The target was a peroxiredoxin from Pseudomonadota.

Target sequence: KKPMDFSLQQALKKGPVVLYFFPAAFTKGCTLEAHDFAEATDQFNKLGATVVGVTAGNIDQVDKFSEVECRNKFAVAADPGAKVAGEYQTQMQMNGKTLSDRTSFVIAPDGKILLSYTDRNPDAHIEKTMAAVKQYAQTHS

Starting nanobody (VHH) binder, numbered sequentially along the chain: QVQLQESGGGLVQAGGSLRLSCAASGNDFGLYNFGWYRQAPGKEREFVAAININGKTNYADSVKGRFTISRDNAKNTVYLQMNSLKPEDTAVYYCASGLRLYWGQGTQVTVSS

Folding the sequences together gives this model.
């Protein structure tokens, strides 16, 4: 996949976007979350939503991470220096490095934030994002 | 759709203060994140400050401690309070919303030494 080619504007033309930030490729929680989003991607797509992951950690591994853990179901973008994470107010400091916290957004095509959920535990992110996408789809079928 | 209109720019002496306003038109102001960006002549546009729907803020290192972003959902307005201004703060300041989908026209801030 091509994480450096991601455009939020282009993705939003297709429908809502599930944009999730995670601290680093190939760490335990981030791998679990990526696997869970990959499993859920077909359901998100049926509801009109596009899933995109973003990370500032281990960014030289992002293409492999997208292939191996996300199984090419959705794009993963590299965020050098956590600049985008900073603009989304989801930066954190870990071991002297600036990374993104674990935050999932659901964004409507017009840019409204339907969900902004930060939780270092990866388990609830799929449930929360899916609920927001379902609610949007119910009002925009 | 949201439309953004900045105001409050002008000429100020170094050490002075200005407050920029960004009036947002449209419904559902509380569902948008907002940010301030600036662009000096011959330089790339750079991030200054952002505020999300929950009121959480973030700042570029160059302005941290001097600038404060805030929002007033009742007035559909975002503010940038700029204190202790320096000549290097001279730029056109832009308000942005919808994760940079919507931009204002910009307001000039000029800080004289």
């Amino acid at each position: 996949k091509k994480p450096m080619d991601f455009s939020l504007q282009q993705a939003l033309k297709k429908g809502p976007v599930v944009l999730y930030f995670f601290p680093a490729a190939f760490t335990k929680g981030c791998t679990l979350e990526a696997h869970d989003f990959a499993e859920a991607t077909d359901q998100f797509n049926k509801l009109g939503a596009t899933v995109v992951g973003v990370t500032a950690g281990n960014i030289d591994q992002v293409d492999k991470f997208s292939e191996v853990e996300c199984r090419n179901k959705f794009a993963v973008a590299a965020d050098p220096g956590a600049k985008v994470a900073g603009e989304y107010q989801t930066q954190m400091q870990m071991n002297g490095k600036t990374l993104s916290d674990r935050t999932s957004f659901v964004i409507a095509p017009d840019g409204k934030i339907l969900l902004s959920y930060t939780d270092r535990n990866p388990d609830a992110h799929i449930e929360k994002t899916m609920a927001a996408v379902k609610q949007y789809a119910q009002t925009h079928s | 759709q949201v439309q953004l209109q900045e105001s409050g720019g002008g000429l100020v002496q170094a050490g002075g203060s200005l407050r920029l306003s960004c009036a947002a038109s449209g419904n559902d102001f509380g569902l948008y994140n907002f940010g301030w960006y600036r662009q000096a002549p011959g330089k790339e546009r750079e991030f200054v400050a952002a505020i999300n729907i929950n009121g959480k803020t973030n700042y570029a290192d160059s302005v941290k401690g001097r600038f404060t972003i805030s929002r007033d959902n009742a007035k559909n307005t975002v503010y940038l309070q700029m204190n202790s201004l320096k000549p290097e703060d001279t730029a056109v300041y832009y308000c942005a919303s919808g994760l940079r989908l919507y931009w204002g026209q910009g307001t000039q801030v000029t800080v004289s030494s």

All structures and binding effects described here were computed, and none was measured.

## Mutant 1: N33H

The CDR1 change N33H was predicted to bind better than the starting design and was carried forward. Both Asn33 and the new histidine rested against target Ile113, so the contacts did not explain the gain. The imidazole ring may have covered this nonpolar side chain better than the smaller amide.

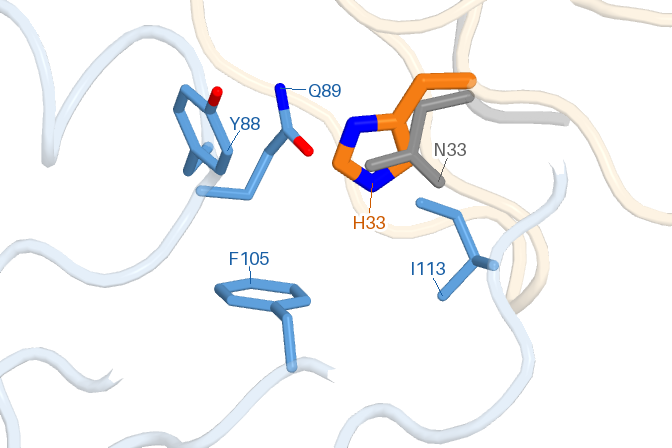
N33H, with the old side chain in gray, the new one in orange, and target Tyr88, Gln89, Phe105 and Ile113 in blue. The close-ups each come from a single predicted structure, whose polar contacts are dashed; the text goes by what most predictions agree on, which may be fewer bonds.

## Mutant 2: Y102F

Y102F, in CDR3, was inferior by the score to the best design so far and was discarded. Tyr102 had formed a hydrogen bond to the backbone of target Asp110. Phenylalanine still lay against that residue but lacked the hydroxyl, which suggested that the bond contributed something the ring alone could not.

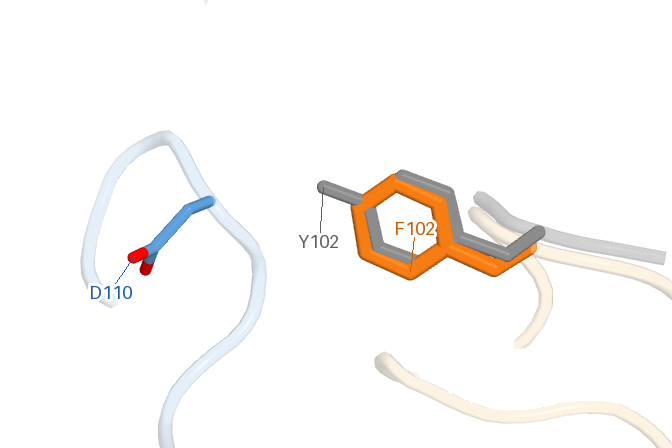
Y102F beside target Asp110.

## Mutant 3: G98T

The calculation was essentially indifferent to G98T, and the change was not kept. Gly98 in CDR3 had only grazed target Gly111, whereas threonine pressed against it and hydrogen-bonded to its backbone. Meanwhile, binder Leu99 lost its contact with target Ile113, so the gain and the loss may have canceled.

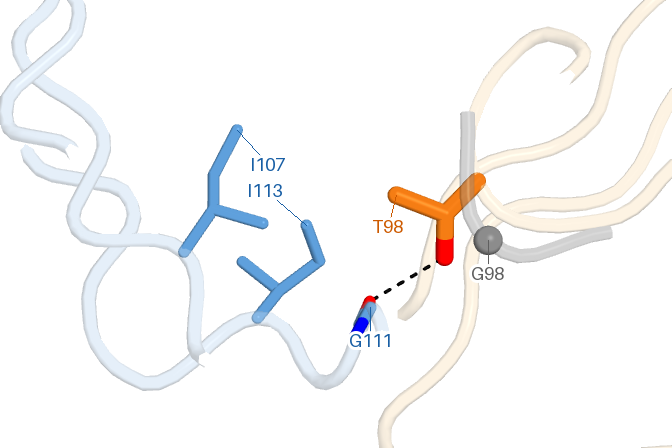
G98T with target Ile107, Gly111 and Ile113.

## Mutant 4: Y32T

Y32T was predicted to be severely damaging and was rejected. The ring of Tyr32 in CDR1 had lain across target Gly111 and Lys112. With threonine there, the binder could not be placed reliably on the target. A short, branched side chain probably could not replace the broad aromatic surface.

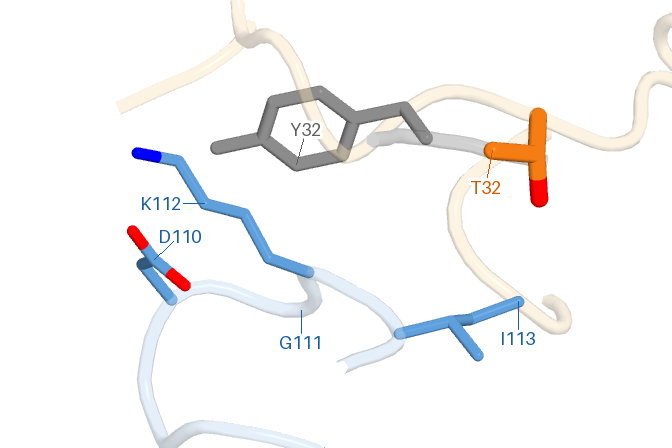
Y32T near target Asp110, Gly111, Lys112 and Ile113.

## Mutant 5: Y32F

At the same position, Y32F was predicted to be tolerated, leaving the mutant about level with the best design so far. Phenylalanine preserved the contacts with target Gly111 and Lys112, implying that the ring mattered more here than the hydroxyl. Tyr32 was retained.

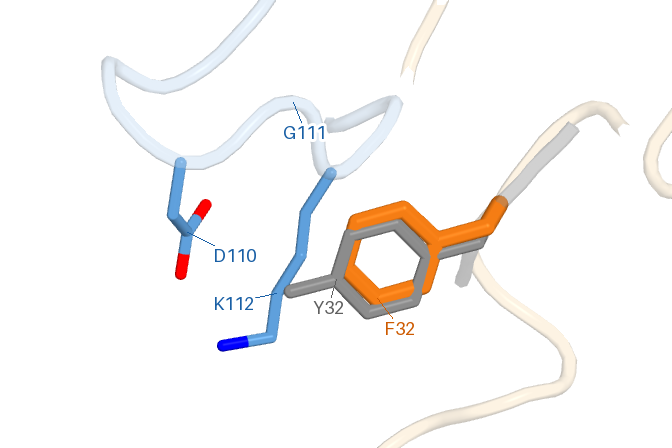
Y32F with target Asp110, Gly111 and Lys112.

## Mutant 6: L99F

The CDR3 change L99F was computed to be highly favorable and joined N33H in the best design so far. Like leucine, Phe99 sat against target Leu8, Tyr88, Ile107 and Ile113, and its larger ring plausibly filled this hydrophobic patch more completely. Binder His33 also gained hydrogen bonds to the backbone of target Glu87 and to target Gln89, so part of the benefit may have arisen away from the changed residue.

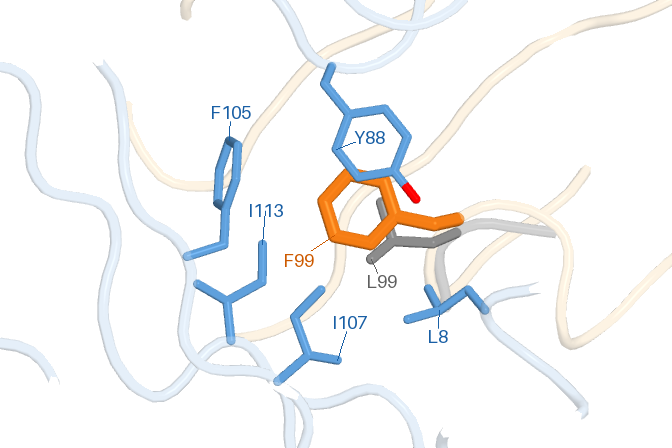
L99F among target Leu8, Tyr88, Phe105, Ile107 and Ile113.

## Mutant 7: N52R

The calculation strongly disfavored N52R, which was dropped. Asn52 in CDR2 had made only glancing contact with target Tyr88, Gln89, Phe105 and Ile113. The arginine mutant gave no dependable model of the complex, perhaps because a long, charged side chain could not be accommodated beside this largely nonpolar surface.

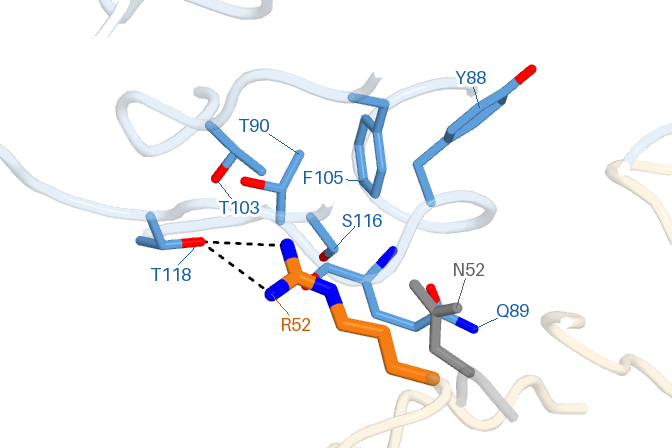
N52R with target Tyr88, Gln89, Thr90, Thr103, Phe105, Ser116 and Thr118.

## Mutant 8: A50K

With A50K, the binder was predicted to bind much worse, and alanine stayed. Ala50 in CDR2 had sat at the fringe of target Glu87 and Gln89. Although lysine can pair with glutamate, the mutant's binding arrangement was too uncertain to interpret. Lack of room for the longer side chain was one possible cause.

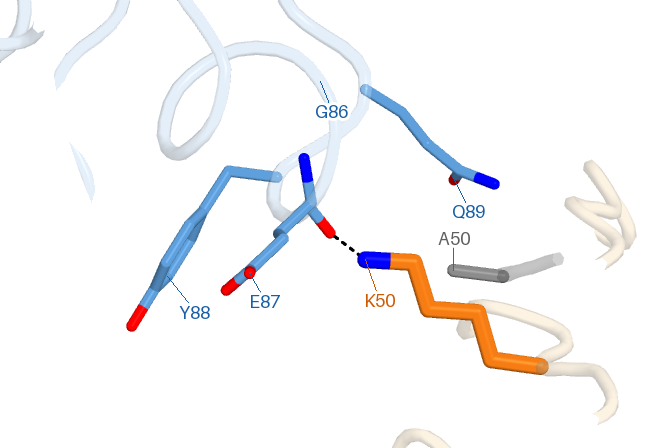
A50K near target Gly86, Glu87, Tyr88 and Gln89.

## Mutant 9: I53M

I53M, also in CDR2, was far inferior by the score and was not adopted. Isoleucine and methionine both leaned on target Ile113, so the contacts left the large penalty unexplained. The branched, less flexible isoleucine may have fitted more snugly or supported the loop better.

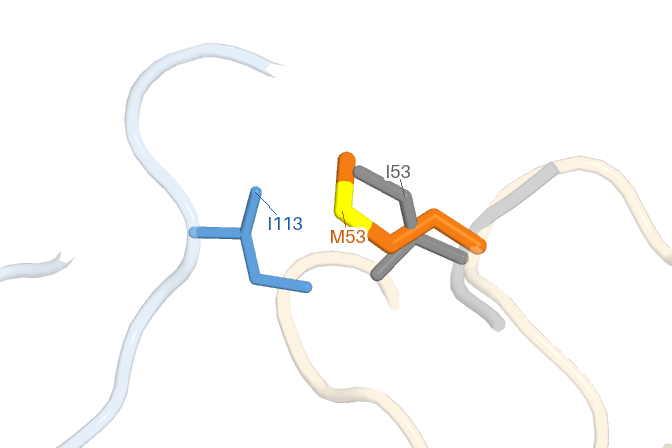
I53M beside target Ile113.

## Mutant 10: G98S

G98S was computed to be roughly neutral, and glycine remained. As threonine had done, serine turned a marginal contact with target Gly111 into a closer one and hydrogen-bonded to its backbone. However, binder Tyr32 lost a hydrogen bond to the backbone of target Asp110 that it made in the best design so far. Both changes at position 98 thus added a local interaction while giving up another.

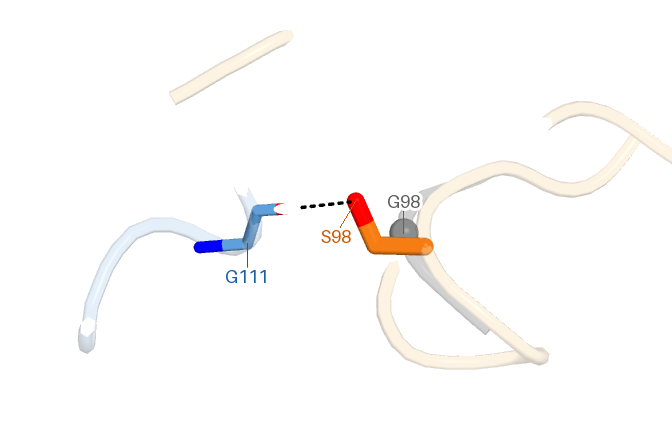
G98S beside target Gly111.

## Mutant 11: Y32E

Y32E was heavily disfavored by the calculation and was set aside. It removed the tyrosine that covered target Gly111 and Lys112 and bonded to the backbone of target Asp110, and no trustworthy placement of the binder emerged. Any attraction between glutamate and that lysine apparently could not make up for the ring.

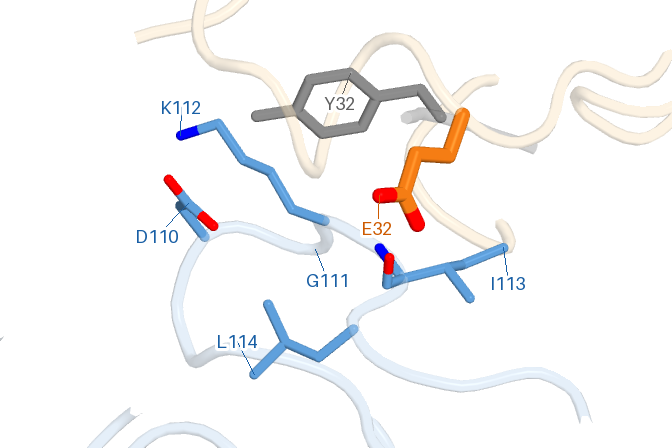
Y32E laid onto the earlier design's pose, with target Asp110, Gly111, Lys112, Ile113 and Leu114.

## Mutant 12: Y32D

The Y32D mutant was predicted to bind far worse than the best design so far and was rejected. Aspartate removed the same tyrosine contacts and likewise left the complex without a reliable structure. Repulsion from target Asp110 may have affected both acids, but the result with neutral threonine pointed to loss of the aromatic ring as the shared cause.

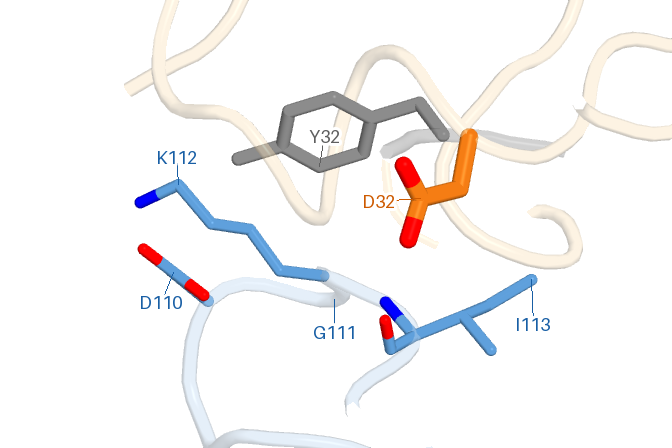
Y32D superimposed on the earlier design's pose, with target Asp110, Gly111, Lys112 and Ile113.

## Mutant 13: N52T

N52T was computed to be very unfavorable, so Asn52 was kept. In place of asparagine's light contacts, threonine settled against target Gln89. Binder His33 lost its hydrogen bonds to target Glu87 and Gln89 and lay against target Ile113 instead, while binder Asn58 no longer packed against target Gly86. The branched side chain appeared to disturb the surrounding polar network at a cost greater than its new contact repaid.

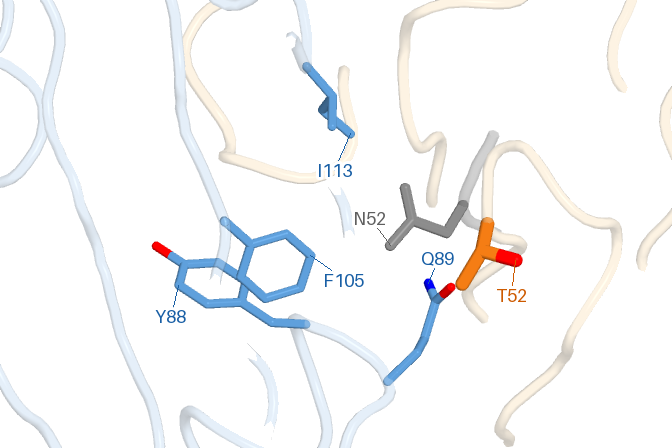
N52T with target Tyr88, Gln89, Phe105 and Ile113.

## Mutant 14: R100G

R100G, in CDR3, was predicted to be advantageous and was carried forward. Arg100 had formed a salt bridge with target Glu87, whereas glycine used its backbone to hydrogen-bond to target Gln9. Glycine's conformational freedom may have let the loop sit more comfortably, and the salt bridge may have been worth little after the cost of desolvating and ordering an arginine.

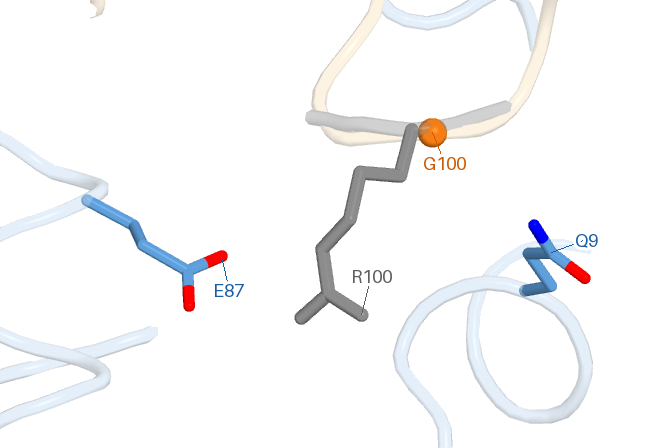
R100G with target Gln9 and Glu87.

## Mutant 15: D28F

The CDR1 mutant D28F was predicted to bind worse than the best design so far and was not retained. Asp28 had both rested against target Lys112 and formed a salt bridge with it. Phenylalanine kept the contact but not the charge pairing, which was the likely source of the loss.

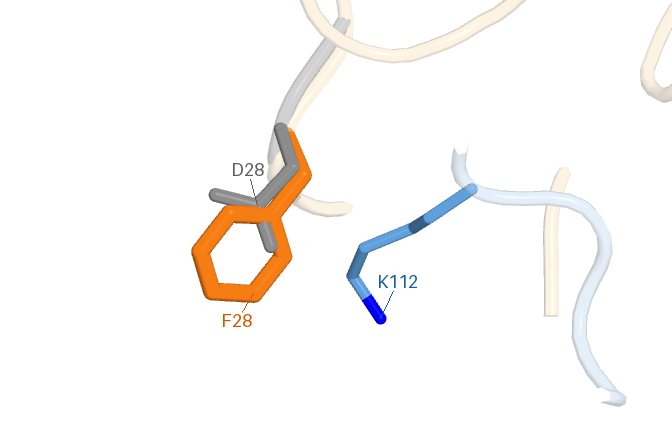
D28F beside target Lys112.

## The final design and what the predictions favored

The best design overall combined N33H, L99F and R100G. It was predicted to bind far better than the starting design, and its interface was modelled with confidence.

Final sequence: QVQLQESGGGLVQAGGSLRLSCAASGNDFGLYHFGWYRQAPGKEREFVAAININGKTNYADSVKGRFTISRDNAKNTVYLQMNSLKPEDTAVYYCASGFGLYWGQGTQVTVSS

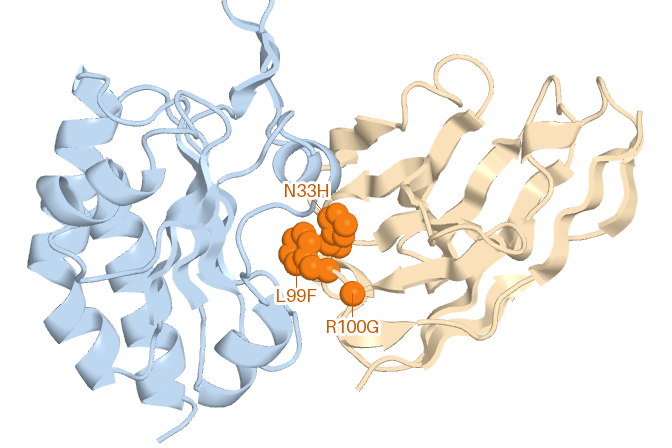
The whole final complex, with the target in pale blue, the binder in pale orange, and the side chains that differ from the start as orange spheres.

The predictions favored a binder with a large hydrophobic side chain at position 99, where phenylalanine outperformed leucine against target Leu8, Tyr88, Ile107 and Ile113. Next to it, glycine was preferred to arginine at 100, and binder Leu101 covered target Gln9, Leu12 and Asp110.

Along the target loop from Asp110 to Ile113, they favored an aromatic ring at binder position 32, tyrosine with its hydroxyl at 102, aspartate at 28 opposite target Lys112, and isoleucine at 53. Binder Leu31, which was never varied, added a hydrogen bond between its backbone and that of target Ile113.

Facing target Gly86 to Gln89, they favored hydrogen-bonding residues: histidine at binder position 33 and asparagine at 52, which in the final model bonded to the backbone of target Tyr88 and, through its own backbone, to target Gln89. Binder Tyr37, Phe47, Lys56 and Asn58 also met this stretch but were not tested.

The changes most strongly disfavored were threonine or an acid at binder position 32, lysine at 50, arginine or threonine at 52, and methionine at 53, while a hydroxyl at 98 brought no net gain. Overall, the predictions favored filling the hydrophobic patch while preserving the surrounding hydrogen bonds and keeping long, charged side chains out of positions 50 and 52.